# A nanobody against a Citrobacter helix-turn-helix regulator

The surface covered by the nanobody centered on one helix of a helix-turn-helix transcriptional regulator from Citrobacter. Along this helix, glutamates lay among a tyrosine, a glycine and aliphatic side chains, with neighboring loops and the end of a strand extending the site. All structures and binding outcomes described here were computed, and none was measured experimentally.

Target sequence, possibly one domain of the protein: MAVTVLTNNSYLRIGIKELMRNSNLMDDVIVLDLDSFNSLYELIGELEVLRLPKNKRLTYVGSKSIIFRLMDKLNPIPVSESLLRIKNDISAIKLSTFKELKEMVNQYHQLSLLTVRERQCLHALCQEENILRSAKLTNMTEKTFYTMVRNVTSKLNLQGLLQLRVFLSKEF

Starting nanobody: QVQLQESGGGLVQAGGSLRLSCAASGSTDGILGMGWYRQAPGKQREFVAISPKYAIDYAGSVKGRFTISRDNAKNTVYLQMNSLEPEDTAVYYCNVVIRYVHYWGQGTQVTVSA

Here is the predicted structure of the unmutated complex.
């Protein structure tokens, strides 16, 4: 029985499979390498297309990609260290269900964490590449607009406007 | 608009092999998966195999006998069918998933004689 590892990194796939080879816990677990996906859309698509049994449990590995940051509430495991540490962390952490993953991703796609004003700022950012012109599209001062952008990046666990624009381009 | 072109079907004796191909062209950005379904006369279309980006899934009835593979540069999916049985007789449909929407080919007939 081998754990399922969803990754474009063949060394990571082989390493995790071998490390977990005789683990009773890993027959029902899927390890998602968040660094292998370009968007939450793609991540969900991989699992939807696979038609997985609903009793499968998920865990996540990766580094500092935008997807890794967006997935923070599901306790993704950093792969900066040894495979033994990854094995121990998988055994110790709370695994998630596909339903929980879909609900979290839906919150990002619906922007349900954001206020109406914050969503207005995102819509303006989608319409204009220039931040100052984006601010002018709203009924806000530039100071208020930049404050809203900082609030949005904080709520999404993103490191500023550049990551926010990547998130918007990949998910909308 | 997505166009799916299937090939490789035909008549084969039990125990034989066939290889199906399906090439996707047109608006193919954002393919989530490529795969195969089949429909025998008088039955509902049933799952055969699917390949998203990093994994592969098979129906239990074909596992070990059929192998799915992809050439992502050509947006082409293959189904290698070995140890064919008369129960595998069906129209085989290419399936491509884009933006969670399933697109289907016209189908190719596979007939396995006893």
């Amino acid at each position: 029985m081998a754990v399922t590892v969803l990754t474009n990194n063949s060394y990571l796939r082989i390493g995790i499979k071998e490390l977990m080879r005789n683990s009773n816990l890993m027959d029902d677990v899927i390890v998602l390498d968040l660094d292998s996906f370009n968007s939450l859309y793609e991540l969900i698509g991989e699992l939807e297309v696979l038609r997985l049994p609903k009793n499968k449990r998920l865990t996540y590995v990766g580094s500092k990609s935008i997807i890794f940051r967006l997935m923070d509430k599901l306790n993704p495991i950093p792969v900066s260290e040894s495979l033994l540490r990854i094995k121990n962390d998988i055994s110790a952490i709370k695994l998630s269900t596909f339903k929980e993953l879909k609900e979290m991703v839906n919150q990002y796609h619906q922007l349900s964490l954001l206020t109406v004003r914050e969503r207005q700022c995102l819509h303006a950012l989608c319409q204009e590449e220039n931040i100052l012109r984006s601010a002018k599209l709203t009924n806000m001062t530039e100071k208020t607009f930049y404050t809203m952008v900082r609030n949005v990046t904080s709520k999404l666990n993103l490191q500023g406007l550049l990551q926010l624009r990547v998130f918007l381009s990949k998910e909308f | 608009q997505v166009q799916l072109q299937e090939s490789g079907g035909g008549l084969v004796q039990a125990g034989g092999s066939l290889r199906l191909s399906c090439a996707a062209s047109g608006s193919t950005d954002g393919i989530l998966g490529m795969g195969w379904y089949r429909q025998a006369p008088g039955k509902q279309r049933e799952f055969v195999a699917i390949s998203p980006k990093y994994a592969i899934d098979y129906a239990g009835s074909v596992k070990g006998r059929f192998t799915i593979s992809r050439d992502n540069a050509k947006n082409t999916v293959y189904l290698q069918m070995n140890s064919l049985e008369p129960e595998d007789t069906a129209v085989y449909y290419c399936n491509v998933v884009i933006r969670y929407v399933h697109y289907w080919g016209q189908g190719t007939q596979v007939t396995v004689s006893a």

Residues are numbered sequentially along each chain, not by an antibody scheme. At the start, the binder's CDR1 and CDR3 loops met the helix around target Y41, while CDR2 lay over target E46, V49 and L50 and reached the adjacent loops. Each variant was made from the template, the best design up to that point, and compared with it.

## R to K at position 99

Changing R to K at position 99, in CDR3, left the ranking about the same. Lysine kept the backbone hydrogen bond to target Y41 but lost arginine's packing against that residue, which suggested that this packing contributed little. The starting design remained the template.

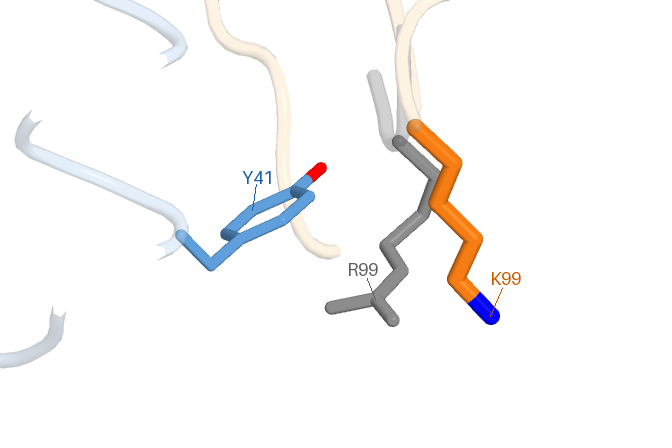
R to K at position 99 beside target Y41, with the old side chain in gray, the new one in orange and the target in blue. Each close-up shows one of several predicted models, with close polar atoms joined by dashes; the text follows the consensus of the predictions, so the two can differ.

## D to N at position 57

The change from D to N at position 57, in CDR2, was predicted to strengthen binding. Aspartate had only grazed target L50, whereas asparagine rested against it and hydrogen-bonded to its backbone. An amide can donate a hydrogen bond to a backbone carbonyl, which a charged carboxylate cannot, and this probably explained the gain. Elsewhere, binder Y100 gained a bond to the backbone of target G45, and binder G30 lost its bond to target Y41. N57 was carried forward.

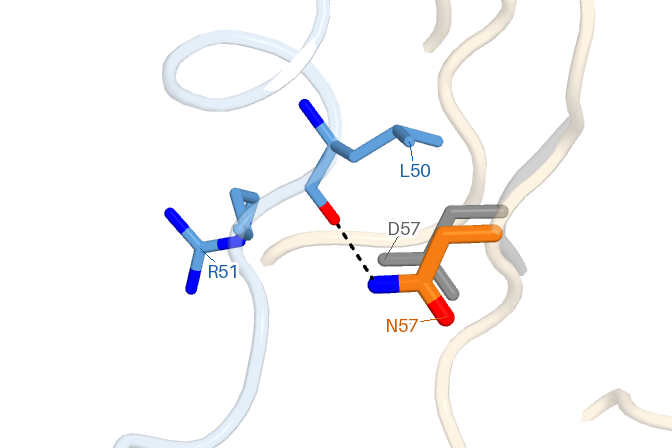
D to N at position 57, with target L50 and R51.

## L to E at position 32 and Y to K at position 54

A variant combining L to E at position 32, in CDR1, with Y to K at position 54, in CDR2, ranked far lower. Binder L32 had covered target Y41 and G45, while Y54 had nestled among target L6, T7, N8, S36, F37 and E46. The variant could not be placed reliably, so its contacts were unknown. Burying new charges may have been costly, but neither change could be blamed alone, and both were dropped.

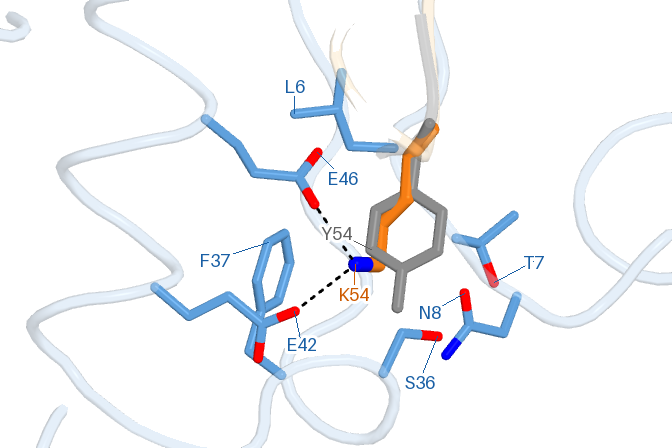
Y to K at position 54, among target L6, T7, N8, S36, F37, E42 and E46.

## P to G at position 52 and R to K at position 99

Together, P to G at position 52, in CDR2, and R to K at position 99 were computed to be favorable. Proline had pressed against target E46, V49 and L50, which glycine scarcely reached, and K99 made no lasting contact. Binder I50 gained packing with target L50, and binder Y54 a backbone hydrogen bond to target R13, although some packing by binder L32 and Y54 was lost.

Because K99 alone had been neutral earlier, glycine was the likelier cause, perhaps by letting CDR2 settle against the helix. Both changes entered the template.

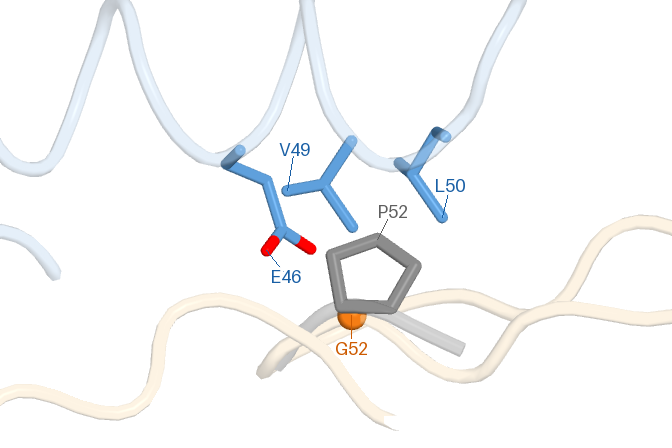
P to G at position 52, facing target E46, V49 and L50.

## Y to E at position 100

Predicted binding hardly shifted with Y to E at position 100, in CDR3. Tyrosine had lain against target Y41 and G45 and hydrogen-bonded to the backbone of each, while glutamate held no persistent contact. These interactions were apparently dispensable, for reasons the contacts did not reveal. The template kept Y100.

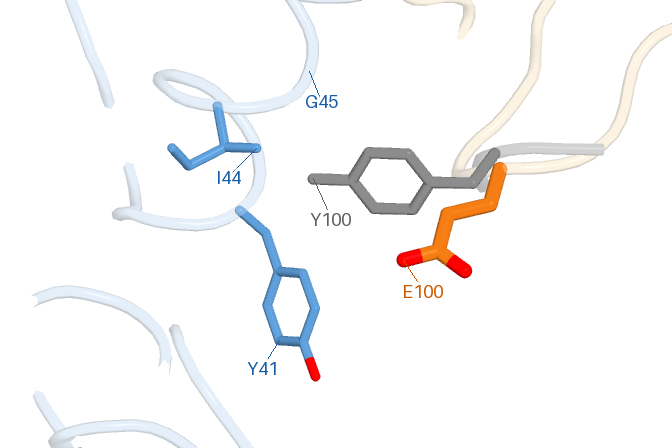
Y to E at position 100, near target Y41, I44 and G45.

## N to D at position 57

The reversal from N to D at position 57 was predicted to weaken binding greatly. The hydrogen bond to the backbone of target L50 disappeared, leaving aspartate only brushing target V49, L50 and R51. Bonds from binder Y54 to target R13 and from binder Y100 to target G45 also went. The result supported a preference for a neutral donor here, and N57 stayed.

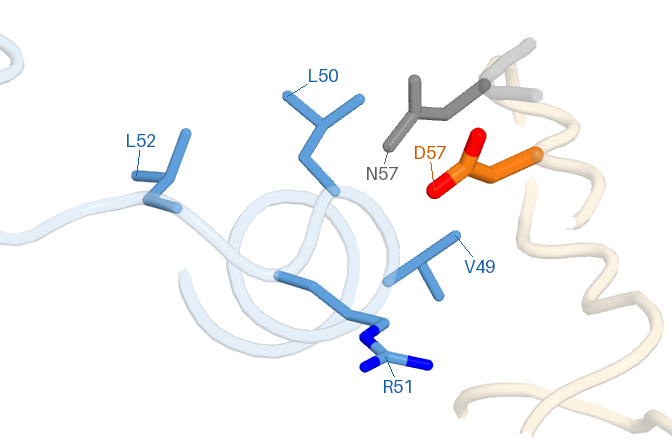
N to D at position 57, alongside target V49, L50, R51 and L52.

## G to D at position 52 and Y to D at position 54

Pairing G to D at position 52 with Y to D at position 54 was computed to be strongly unfavorable. Binder G52 had sat near target E46, and Y54 had filled the site between the target's loops. No dependable bound arrangement emerged for the variant. Repulsion from target E46, crowding and lost packing were all plausible, but could not be separated. Neither change was kept.

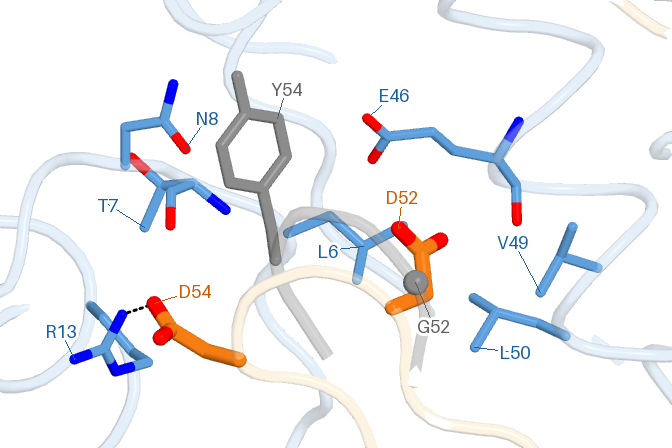
G to D at position 52 and Y to D at position 54, with target L6, T7, N8, R13, E46, V49 and L50.

## N to I at position 57

With N to I at position 57, the design ranked far lower. Its placement on the target was too uncertain for contacts to be read. Isoleucine's branched hydrocarbon side chain cannot reproduce asparagine's hydrogen bond to the backbone of target L50, a likely reason for the drop. The template was unchanged.

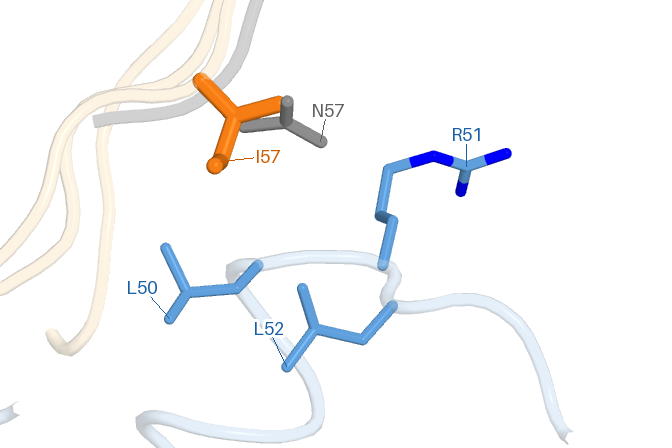
N to I at position 57, next to target L50, R51 and L52.

## L to I at position 32 and K to S at position 53

The combination of L to I at position 32 and K to S at position 53, in CDR2, was predicted to impair binding. Isoleucine touched target G45 and V49 as leucine had. Serine preserved the backbone hydrogen bond to target E46 but put nothing in place of lysine's salt bridge with target E42. Binder Y100 lost its hydrogen bonds and its packing with target G45, while binder Y54 regained packing with target E46. Serine may have been too short to reach target E42, although isoleucine's part was not isolated. Both changes were discarded.

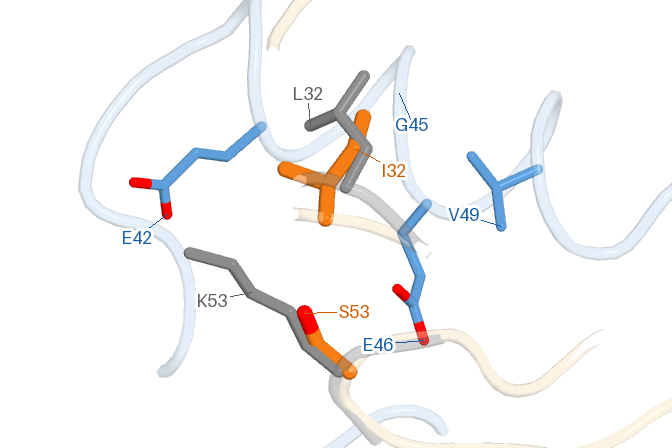
L to I at position 32 and K to S at position 53, with target E42, G45, E46 and V49.

## N to Q at position 57

Lengthening N to Q at position 57 was computed to be unfavorable. Glutamine still hydrogen-bonded to the backbone of target L50 and added packing there, so the local contacts did not explain the decline. Binder Y54 lost its bond to target R13, a possible sign that the extra methylene displaced the loop. Asparagine was retained.

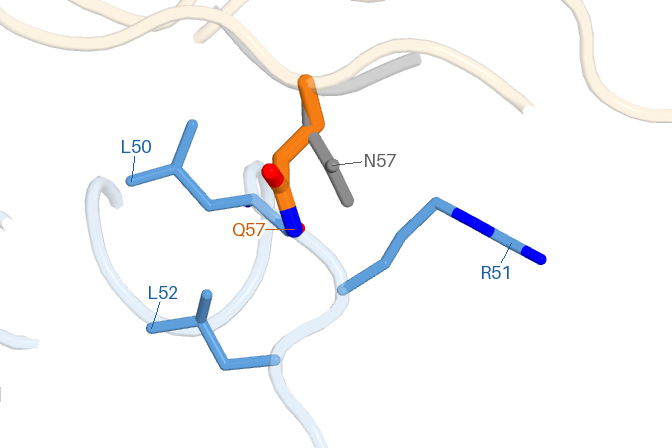
N to Q at position 57, beside target L50, R51 and L52.

## K to L at position 53

Changing K to L at position 53 was predicted to improve binding. The salt bridge with target E42 gave way to packing against target F37, E42 and E46, and the backbone bond to target E46 survived. Binder L32 and Y100 each lost an interaction with target G45. Exposed salt bridges often yield little because water competes for both charges, and leucine probably gained more by covering the aromatic ring and the glutamates' nonpolar stems. L53 joined the template.

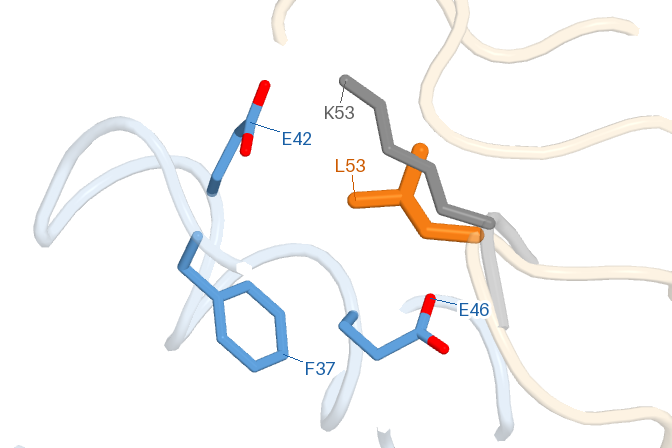
K to L at position 53, with target F37, E42 and E46.

## D to F at position 29 and Y to L at position 54

The variant with D to F at position 29, in CDR1, and Y to L at position 54 ranked about level with the template. Neither residue at position 29 engaged the target steadily. Leucine occupied tyrosine's site and kept the backbone bond to target E46, though not the bonds to target R13 and S36. Binder G30 and L32 regained contact with target Y41. Filling the site may have mattered more than the lost bonds, unless the CDR1 contacts compensated. Neither change was adopted.

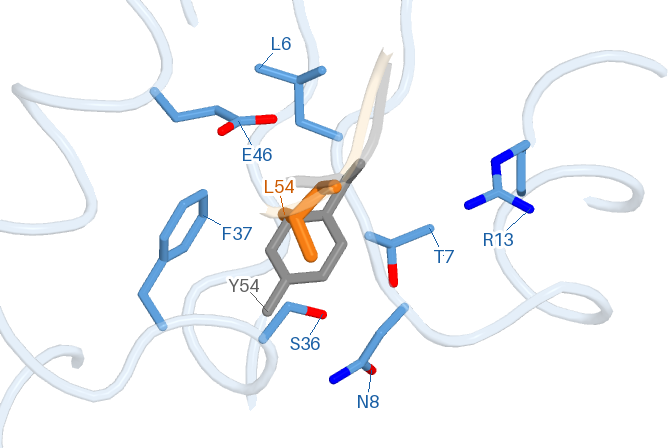
Y to L at position 54, among target L6, T7, N8, R13, S36, F37 and E46.

## L to Y at position 32

The change from L to Y at position 32 ranked higher. In this template leucine leaned only on target E42, whereas tyrosine spanned both E42 and G45 of the target. A glycine leaves a shallow opening on a helix, and the broad ring plausibly covered it better. This variant became the template.

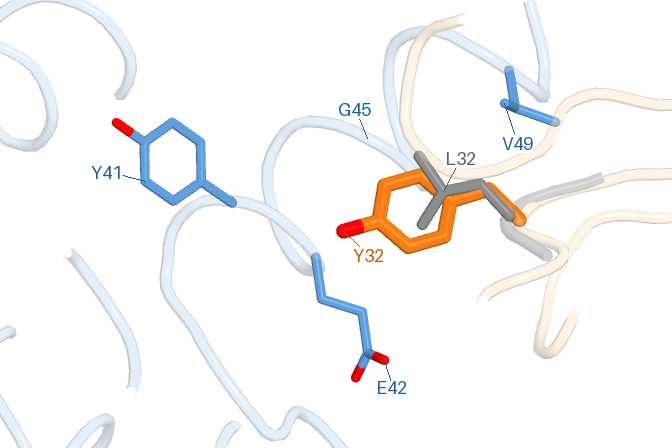
L to Y at position 32, opposite target Y41, E42, G45 and V49.

## G to H at position 52

Enlarging G to H at position 52 was predicted to impair binding severely. Glycine had made only glancing contact with target E46, V49 and L50, and the variant gave no trustworthy complex for comparison. An imidazole ring probably needed more room than the helix allowed. G52 was kept.

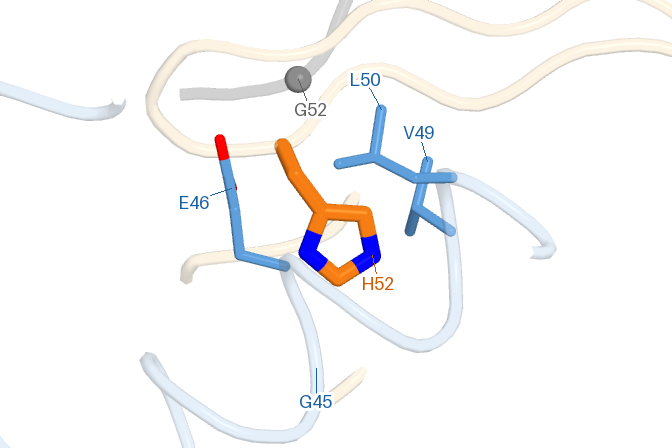
G to H at position 52, facing target G45, E46, V49 and L50.

## Y to I at position 54 and A to V at position 55

The adjacent CDR2 changes Y to I at position 54 and A to V at position 55 were computed to be highly unfavorable. Isoleucine touched target T7, F37 and E46 but lost tyrosine's contacts with target L6, N8, R13 and S36. Alanine had met only target L50, while valine also engaged target E46 and V49. The hydrogen bond from binder N57 moved from the backbone of target L50 to that of V49. The two beta-branched residues may have shifted the loop, but their separate effects were unknown. Both were set aside.

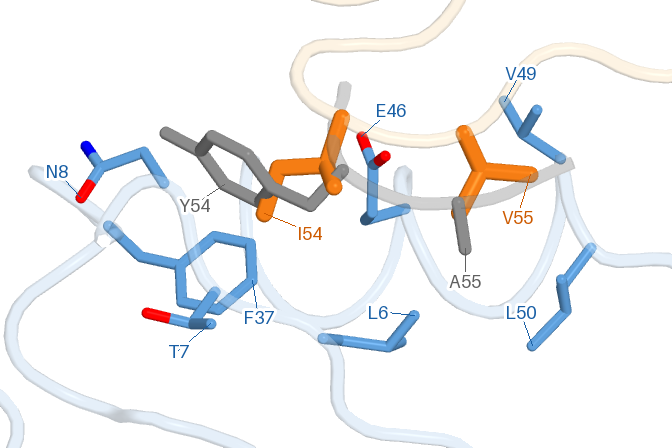
Y to I at position 54 and A to V at position 55, with target L6, T7, N8, F37, E46, V49 and L50.

## Y to E at position 100 on the updated template

Repeating Y to E at position 100, now with binder Y32 and L53 present, left predicted binding essentially unchanged. Tyrosine's packing and hydrogen bonds with target Y41 and G45 dwindled to a faint touch on target Y41. Once more, a well-connected residue appeared to contribute little. The template stood.

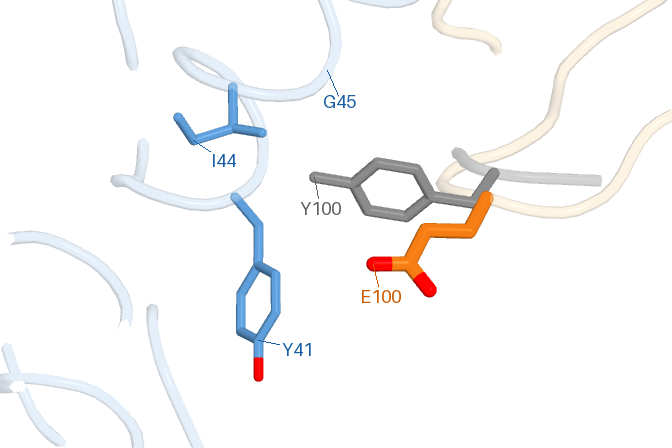
Y to E at position 100, beside target Y41, I44 and G45.

## The resulting design

The best design carried L to Y at position 32, P to G at position 52, K to L at position 53, D to N at position 57 and R to K at position 99. It ranked far higher than the starting nanobody, and its interface was predicted with confidence.

Final sequence: QVQLQESGGGLVQAGGSLRLSCAASGSTDGIYGMGWYRQAPGKQREFVAISGLYAINYAGSVKGRFTISRDNAKNTVYLQMNSLEPEDTAVYYCNVVIKYVHYWGQGTQVTVSA

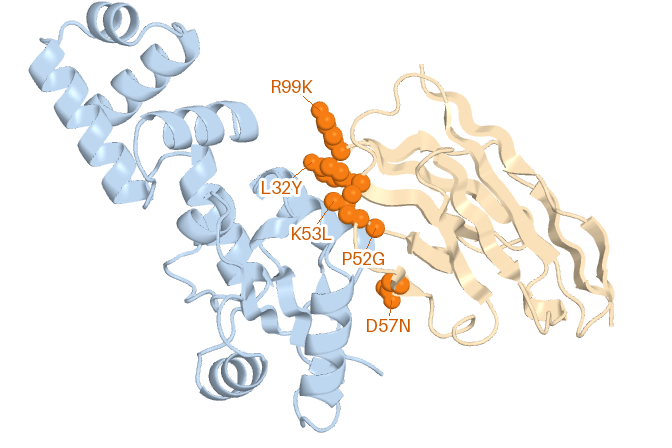
The final complex, with the target in pale blue, the binder in pale orange and side chains that differ from the start as orange spheres.

## What the predictions favored

The predictions placed most of the weight on the binder's CDR2. Position 57 favored asparagine, a short neutral donor that in the final design bonded to the backbone of target L50 and R51. Position 53 favored leucine over lysine despite the nearby target glutamates, and position 52 appeared best suited to glycine. At position 54, a large uncharged side chain reaching target L6, T7, N8, S36 and F37 fared well, whether tyrosine or, in a paired change, leucine. Beyond CDR2, tyrosine was favored at position 32, over target E42 and G45, while the changes tried at positions 99 and 100 seemed to matter little.

The choices to avoid, by these predictions, were an acid, a branched hydrocarbon or a longer amide at binder position 57, and bulk at position 52. Paired changes gave less certain warnings against charge at positions 32, 52 and 54, serine at position 53, and beta-branched residues at positions 54 and 55.